# Substitutions in an antibody Fv against an archaeal pectin degradation protein

Target, a pectin degradation protein from Archaea: MNVTEWDDPDRIDDLPGGERRVLAATDELMLVHYSLEAGAEGEPHAHDETTQATFVIEGALELRGERSRTLEAGDSYVVPPGTVHGVRALEPCRVIDAFTPPLGAYTSE

Starting Fv: VH: EVQLVESGGGLVQPGRSLRLSCTASGFIFSLARFSWVRQAPGKGLEWVAEIDYENLEYHTEYAESVKGRFTISRDDSKSIVYLQMNSLRTEDTALYYCTRAGYDGKPGGWYFSHTMAVWGKGTTVTVSS VL: DIQMTQSPSSVSASVGDRVTITCRASQSIGRYFNWYQQKPGKAPKLLIYAAKFLASGVPSRFSGSGSGTDFTLTISSLQPEDFASYFCQQFYSYPLTFGGGTKVEME

Predicted starting complex, target first:
């Protein structure tokens, strides 16, 4: 069992308009927390092999993709491989992403 | 390759109209926000108008100097952004750039809203008697 | 409207010089702020976004700093290709506004 404490994350990245916190991860699954300012945007893209699940902890998040829509705290979505998606924080947001398999770009090694 | 190509500029008399076009390629047009920015000869940059995409109901914003005279629009099926310029004045004389918000980085790249990451070469509008 | 006051309006400099350009907003705008470079006869190019993040392909001799009202662009060692005009921009509120520009020219 691999436990990651909030104050001891695998990695913290300063983003334009936010912060990405890489949390617990294995070879099979990764959790990532985003703290986003209003106006932060994730560029629309698709993952080749990875399924992404997203849960909105707080705020209003626009899911940008095949069918764009606004999500609020408590809402979630799943993006299969090959599906184009992006996000825009309409107000300050906190979200959790889960990736299976993990995204190599976010691993510390 | 990400590209924006403006066209439709020219010489017109005050009070006349022109329509500028911006043809886009190399990215998902239907998820992009666009702006027009102009630059008078020898002067700085002036933001003119902006249009969002369908999920934001194609929301538009305008500089006060053009409000009521200019209309920004888009045709997602053709990947074209337009600027309809009516009641043109000599002070509208400028090079008009089409811009796209966002950062054309790797998948999962991040940017702040209204970051004008991609610019066309511009099209010249000259308004004179 | 948020006024962006850019200074100096021009600077004459030599290759290797350190160049500092400042931009002041008429109200606090957090980090809702960008820098653009425009070479003669070319379209503007995004240089720095969110006050401090280098755009893709921008060399590390460029840096941006500031938050709130006062922002600085620094070129640590000027290169021949850096002779250009530089514009700041706020996107905190509509209308989006640019600074008046700073022309960096060869002495």
């Amino acid at each position: 069992m691999n436990v990651t404490e909030w104050d001891d994350p695998d990695r913290i990245d300063d983003l334009p308009g936010g912060e990405r916190r890489v949390l617990a991860a294995t070879d099979e699954l990764m959790l990532v927390h985003y703290s986003l300012e209003a106006g932060a945007e994730g560029e629309p893209h698709a993952h080749d092999e990875t399924t992404q699940a997203t849960f909105v902890i707080e705020g209003a998040l626009e899911l940008r993709g095949e069918r764009s829509r606004t999500l609020e705290a408590g809402d979630s979505y799943v993006v299969p491989p090959g599906t184009v998606h992006g996000v825009r924080a309409l107000e300050p947001c906190r979200v959790i992403d889960a990736f299976t398999p993990p995204l190599g770009a976010y691993t510390s090694e | 390759e990400v590209q924006l190509v403006e066209s439709g500029g020219g010489l017109v008399q005050p009070g006349r109209s022109l329509r500028l076009s911006c043809t886009a390629s190399g990215f998902i047009f239907s998820l992009a926000r666009f702006s027009w920015v102009r630059q008078a000869p020898g002067k700085g940059l002036e933001w003119v108008a902006e249009i969002d995409y369908e999920n934001l109901e194609y929301h538009t914003e305008y500089a006060e100097s053009v409000k009521g005279r200019f209309t920004i629009s888009r045709d997602d099926s053709k990947s074209i952004v337009y600027l309809q310029m009516n009641s043109l004045r000599t002070e509208d004389t400028a090079l008009y750039y089409c811009t796209r918000a966002g950062y054309d980085g790797k998948p999962g790249g991040w940017y702040f809203s209204h970051t004008m990451a991609v610019w066309g070469k511009g099209t010249t509008v000259t308004v004179s008697s | 409207d948020i006024q962006m006051t850019q200074s100096p309006s021009s600077v004459s400099a030599s290759v290797g010089d350190r160049v500092t350009i400042t931009c002041r907003a008429s109200q606090s705008i957090g980090r809702y702020f960008n820098w653009y470079q425009q070479k003669p006869g070319k379209a503007p190019k995004l240089l720095i976004y969110a006050a401090k993040f280098l755009a893709s392909g921008v060399p590390s001799r460029f840096s941006g700093s500031g938050s709130g009202t006062d922002f600085t662009l620094t070129i640590s060692s000027l290169q021949p290709e850096d002779f250009a005009s530089y514009f700041c921009q706020q996107f905190y509120s509509y209308p989006l506004t640019f600074g008046g520009g700073t022309k960096v020219e060869m002495e």

The site was made of several target strands and their adjoining loops. VH CDR-H3 ran alongside target G39 to E43, pairing backbone to backbone, while VL covered target D14 to P16. VH CDR-H1 and CDR-H2 faced a charged area around target E41, E62, R64 and R88.

All structures and binding outcomes here came from computation, and none was measured. Binder residues are labelled VH or VL, and unlabelled residues belong to the target. Numbering is sequential along each chain and follows no antibody scheme. Each round made a substitution in the incumbent, the best design up to that point, and was judged against it.

## CDR-H3 and the surface around target P16

Round 1 substituted P to Q at position 107 of VH, in CDR-H3, where the proline had rested against H45. Predicted binding was essentially unchanged, and the starting design remained the incumbent. Glutamine lay against H45 too, which suggested that this contact did not need the proline ring.

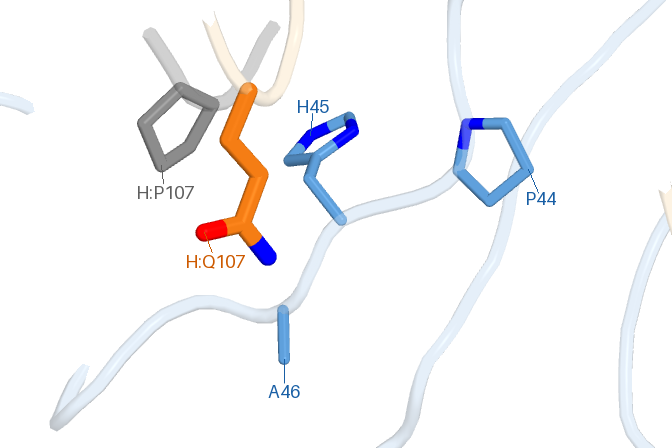
VH P to Q at position 107, with the old side chain in gray, the new one in orange, and target P44, H45 and A46 in blue. Here and below, any dashes link polar atoms that lie close in one sampled model; the text follows the consensus of the predictions, so the two can differ.

Round 2 tried F to V at position 53 of VL. This CDR-L2 phenylalanine had lain across D14, L15 and P16. Predicted binding was greatly reduced, and the substitution was dropped. The variant could not be placed reliably on the target, so its contacts were unknown. A short, branched valine probably could not cover the stretch that the flat ring had spanned.

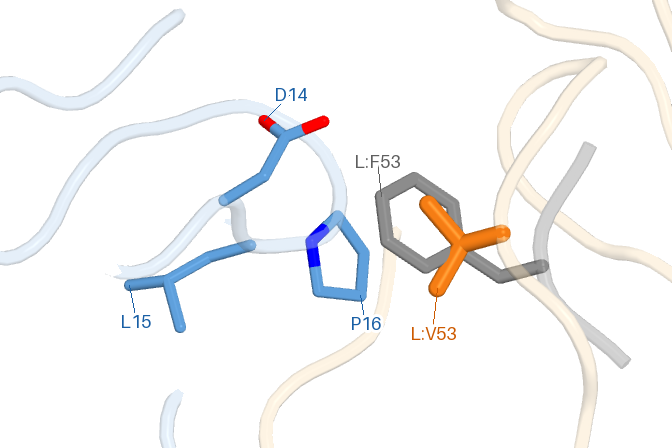
VL F to V at position 53, with target D14, L15 and P16.

In round 3 the substitution was W to N at position 110 of VH. The CDR-H3 tryptophan had nestled among L15, P16, Y34, L36, A40, E41, G42 and V87. The result was a large reduction in predicted binding, so tryptophan stayed. No trustworthy bound arrangement emerged. A small polar amide would likely have left this largely hydrophobic pocket unfilled.

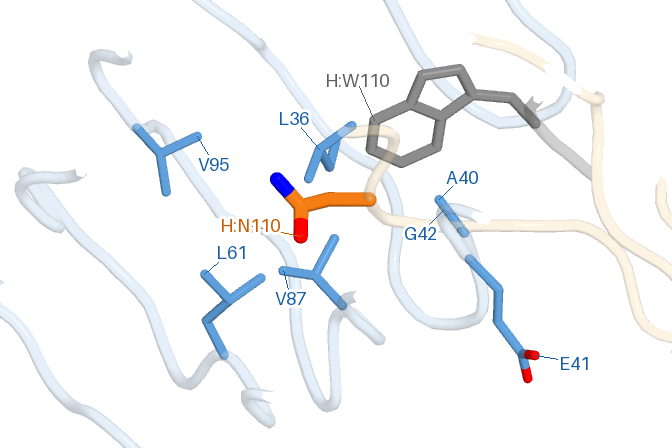
VH W to N at position 110, with the variant laid onto the earlier design's pose, near target L36, A40, E41, G42 and V87.

## Charged contacts at target R88 and D14

Round 4 made R to Q at position 33 of VH, in CDR-H1. The arginine had formed a salt bridge with E41 while sitting close to the positive charge of R88. Predicted binding stayed about level, and the incumbent stood. Glutamine lost the salt bridge and only grazed R88. Giving up an attraction and relieving a repulsion may have roughly cancelled out.

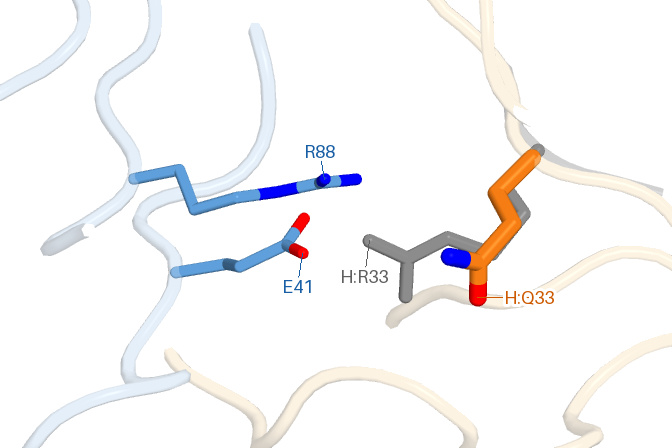
VH R to Q at position 33, with target E41 and R88.

Round 5 introduced L to H at position 56 of VH, a CDR-H2 position where leucine had made only glancing contact with R88. Predicted binding improved, and this variant became the incumbent. Histidine hydrogen-bonded to E62 and R88 and packed against both, although VH N55 no longer packed against E62. An imidazole ring can both donate and accept hydrogen bonds, which plausibly suited this oppositely charged pair better than a hydrocarbon side chain did.

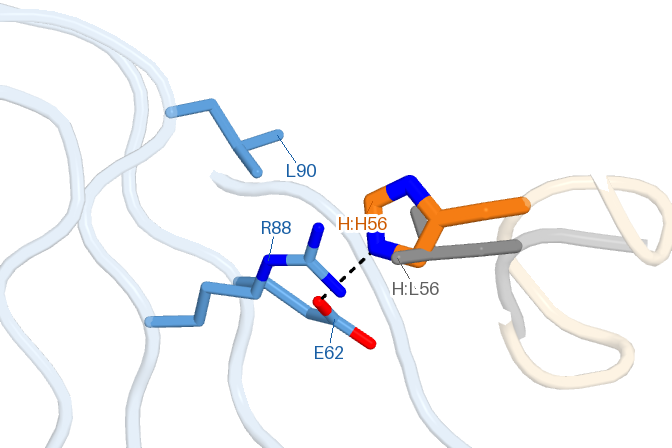
VH L to H at position 56, with target E62, R88 and L90.

Round 6 tested K to N at position 52 of VL, whose lysine had reached from CDR-L2 to form a salt bridge with D14. There was no appreciable change in predicted binding, and lysine was retained. Asparagine scarcely reached D14. The bridge apparently contributed little overall, as often happens when water competes for both charges.

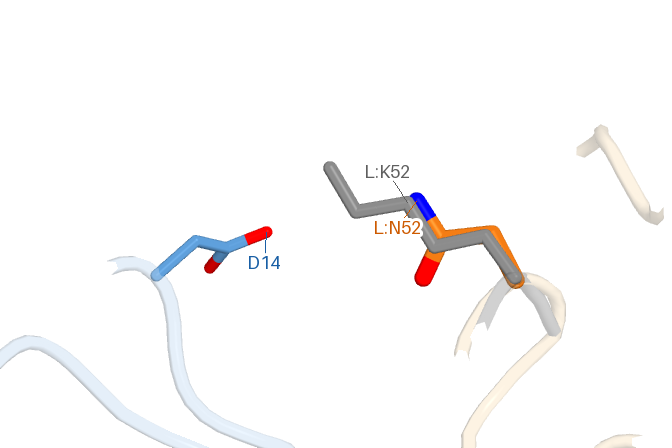
VL K to N at position 52, with target D14.

Round 7 substituted R to P at position 33 of VH, again replacing the arginine that paired with E41 and lay near R88. Predicted binding was sharply reduced, and the incumbent held. Proline only brushed R88. In CDR-H3, VH F112 lost its packing against A40, and VH S113 traded packing against G39 for hydrogen bonds to the G39 backbone and to E41. Since glutamine had given up the same salt bridge without penalty, the likelier cause was proline itself, which restricts the backbone and lacks an amide hydrogen.

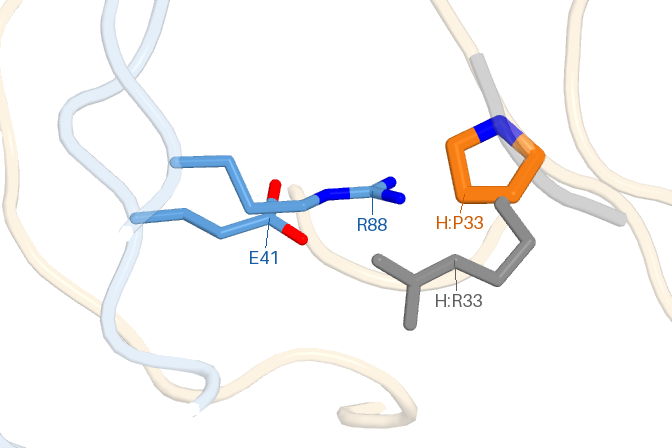
VH R to P at position 33, with target E41 and R88.

## CDR-H2 and target E62

Round 8 tried Y to N at position 53 of VH. The tyrosine had hydrogen-bonded to E62 and R64 and leaned against E62. This substitution reduced predicted binding and was not kept. Asparagine preserved a hydrogen bond to E62 but lost the packing and the bond to R64, and VH H56 stopped packing against E62 and R88. The tyrosine therefore seemed both to supply reach and to support the nearby histidine.

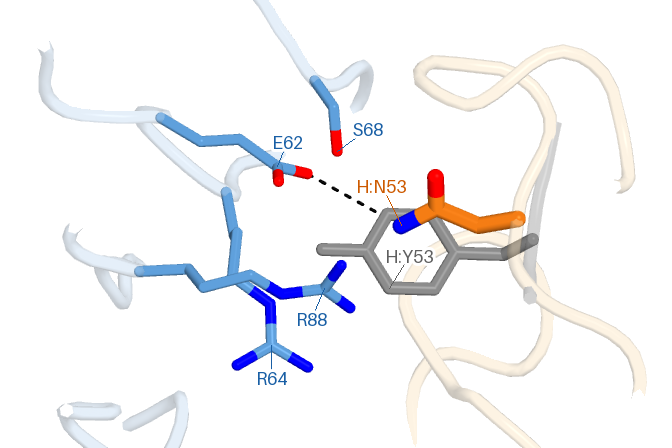
VH Y to N at position 53, with target E62, R64, S68 and R88.

In round 9, H to D at position 56 of VH replaced the histidine that bonded to and packed against E62 and R88. Predicted binding was reduced, so histidine remained. Aspartate made only marginal contact with R88, and VH L31 lost its backbone hydrogen bond to R64 and its packing against G65. An acid might look like a natural partner for R88, but this one was probably too short and may have been repelled by E62.

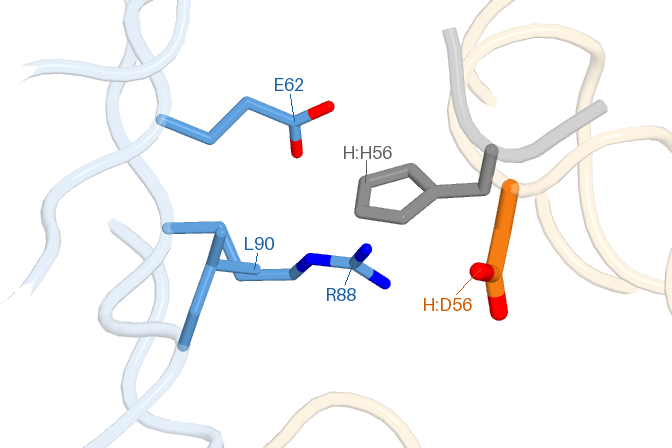
VH H to D at position 56, with target E62, R88 and L90.

## Along the target strands carrying E41 and L15

Round 10 made G to E at position 102 of VH, where the CDR-H3 glycine had been just within reach of E43. The variant had reduced predicted binding and was set aside. Glutamate gained a salt bridge with R64 but also came close to the negative E41, and VH Y103 lost a backbone hydrogen bond to E43. Repulsion, or the loss of glycine's backbone freedom, may have outweighed the new ion pair.

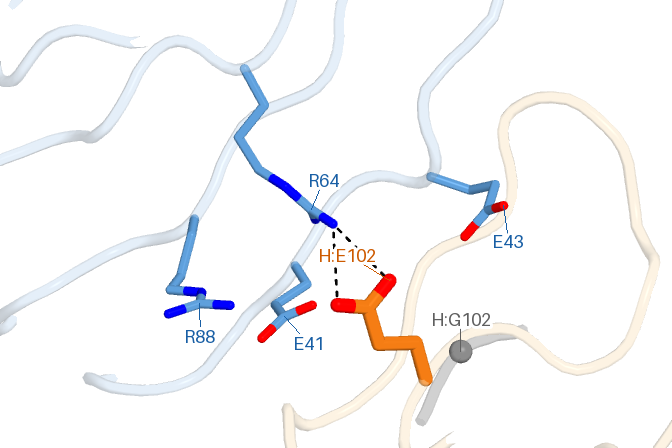
VH G to E at position 102, with target E41, E43, R64 and R88.

Round 11 tested S to A at position 113 of VH. This CDR-H3 serine had packed against G39 and shared a backbone-to-backbone hydrogen bond with it. Predicted binding was much the same, leaving the incumbent in place. Alanine kept the backbone bond but not the packing, while VH Y111 gained a hydrogen bond to E43. The serine hydroxyl appeared dispensable, consistent with a contact made mainly through the main chain.

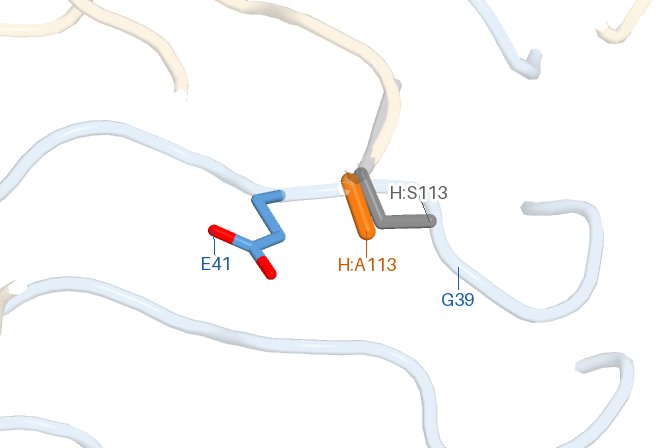
VH S to A at position 113, with target G39 and E41.

Round 12 substituted F to R at position 53 of VL, the ring that covered D14, L15 and P16. Predicted binding was reduced, and phenylalanine stayed. Arginine still lay along those residues and added hydrogen bonds to the backbone of D14 and L15, while VH R33 came to pack against R88. However, VL A50 lost its packing against P16, VL K52 its salt bridge with D14, and VH Y103 its backbone hydrogen bond to E43. Taken with the larger loss for valine, this suggested that a long side chain could partly cover the patch, but that a flat aromatic one fitted better.

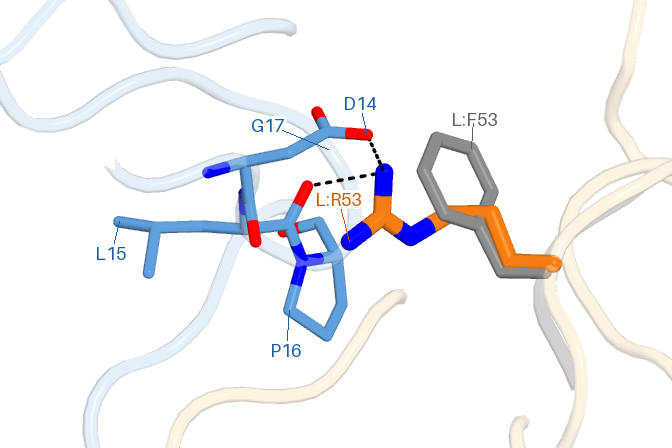
VL F to R at position 53, with the old binder laid onto the new pose, beside target D14, L15, P16 and G17.

Round 13 introduced F to L at position 112 of VH. This CDR-H3 phenylalanine had sat against G17, E37, G39 and A40. The substitution improved predicted binding and joined VH H56 in a new incumbent. Leucine kept the contacts with G17, G39 and A40 but not E37. Elsewhere, VH Y103 lost its backbone hydrogen bond to E43, and VH Y111 its hydrogen bond to R64. These losses did not explain the gain. Possibly a smaller aliphatic group settled more easily against this glycine-rich surface.

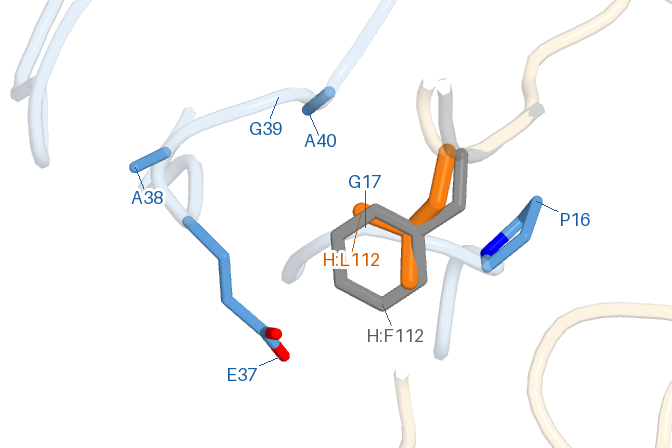
VH F to L at position 112, with target G17, E37, G39 and A40.

Round 14 tried S to K at position 113 of VH, where serine still packed against G39 and paired with its backbone. A reduction in predicted binding followed, and serine was kept. Lysine preserved both interactions, so the contacts offered no explanation. Given that alanine had been tolerated, the added bulk or positive charge may have been the cost.

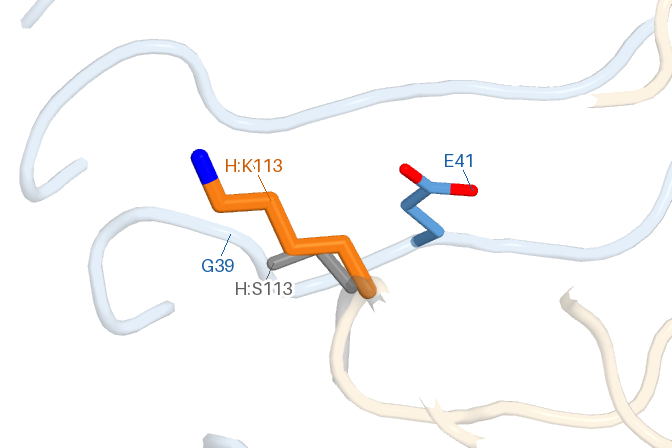
VH S to K at position 113, with target G39 and E41.

## VH around target V87 and R88

In round 15 the substitution was D to E at position 52 of VH, whose CDR-H2 aspartate had formed a salt bridge with R88. Predicted binding hardly moved, and the incumbent kept its aspartate. Glutamate made the same bridge, suggesting that the position could absorb an extra methylene when the charge was preserved.

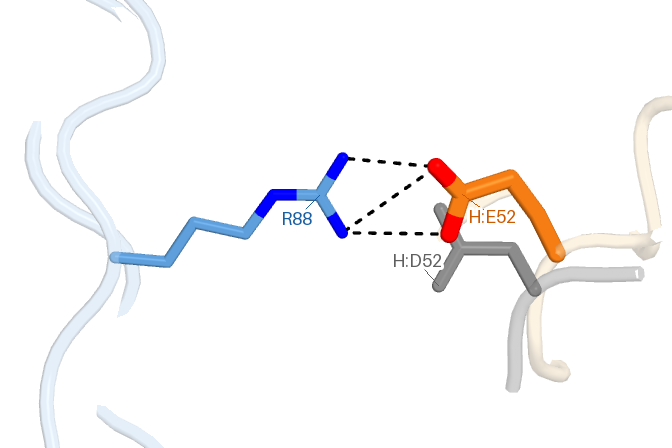
VH D to E at position 52, with target R88.

Round 16 made W to T at position 110 of VH. In the incumbent, the tryptophan contacted L15, P16, Y34, L36, E41, G42 and V87. Predicted binding was heavily reduced, and the variant was discarded. As with asparagine, no dependable model of the complex was obtained. Both results pointed to a need for the large nonpolar surface of the indole, although neither separated size from polarity.

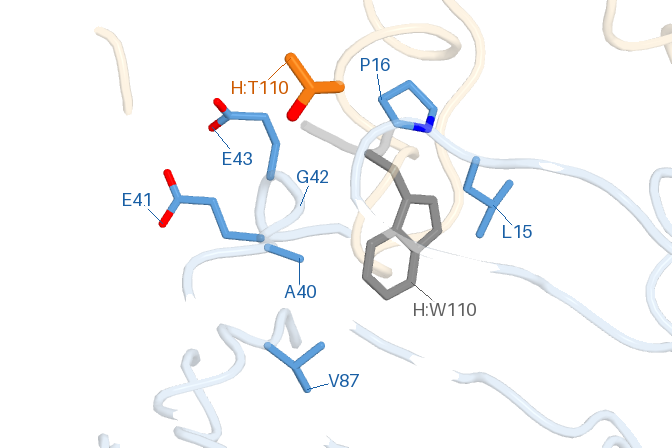
VH W to T at position 110, with target L15, P16, E41, G42 and V87.

Round 17 repeated H to D at position 56 of VH, now with VH L112 present. The histidine had still been hydrogen-bonded to and packed against E62 and R88. Once more predicted binding was reduced, and the incumbent stood. Aspartate again barely reached R88. This time VH Y53 gained packing against R64, and VH N55 gained packing against E62 and a hydrogen bond to S68, but these apparently could not make up for the histidine.

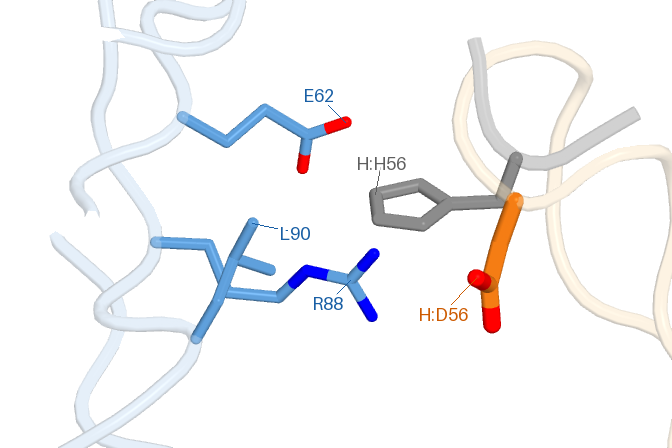
VH H to D at position 56 in the design carrying VH L112, with target E62, R88 and L90.

## The interface as a whole

The best design carried two substitutions, both in VH: L to H at position 56 and F to L at position 112. Its predicted binding was greatly improved over the start, and its interface was modelled with moderate confidence.

Final Fv: VH: EVQLVESGGGLVQPGRSLRLSCTASGFIFSLARFSWVRQAPGKGLEWVAEIDYENHEYHTEYAESVKGRFTISRDDSKSIVYLQMNSLRTEDTALYYCTRAGYDGKPGGWYLSHTMAVWGKGTTVTVSS VL: DIQMTQSPSSVSASVGDRVTITCRASQSIGRYFNWYQQKPGKAPKLLIYAAKFLASGVPSRFSGSGSGTDFTLTISSLQPEDFASYFCQQFYSYPLTFGGGTKVEME

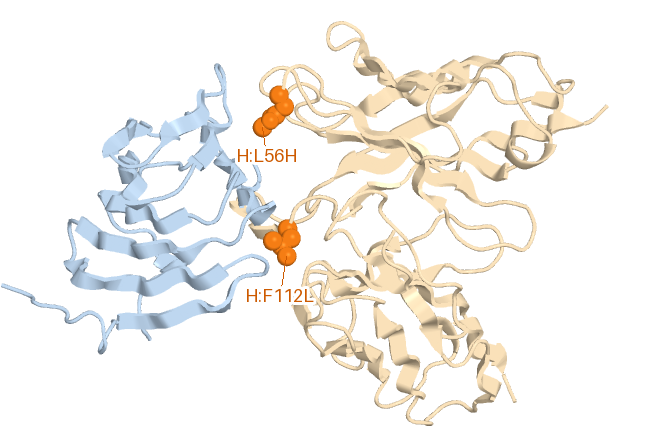
The whole final complex, with the target in pale blue, the binder in pale orange, and the changed side chains, VH H56 and VH L112, as orange spheres.

The predictions favored aromatic anchors around target L15 and P16: tryptophan at VH 110, reaching toward Y34, L36 and V87, and phenylalanine at VL 53. Where CDR-H3 paired with the target backbone, they preferred leucine to phenylalanine at VH 112 and a small residue, serine or alanine, at VH 113. At the charged patch of E62, R64 and R88, they favored rings that could both pack and hydrogen-bond, namely tyrosine at VH 53 and histidine at VH 56.

There was latitude for either acid at VH 52, glutamine at VH 33 or VH 107, and asparagine at VL 52, each tested singly. The predictions argued most strongly against small polar residues at VH 110, valine at VL 53 and proline at VH 33. They also disfavored asparagine at VH 53 and new charges in the form of aspartate at VH 56, glutamate at VH 102, lysine at VH 113 or arginine at VL 53, even where the new residue added a salt bridge or hydrogen bonds.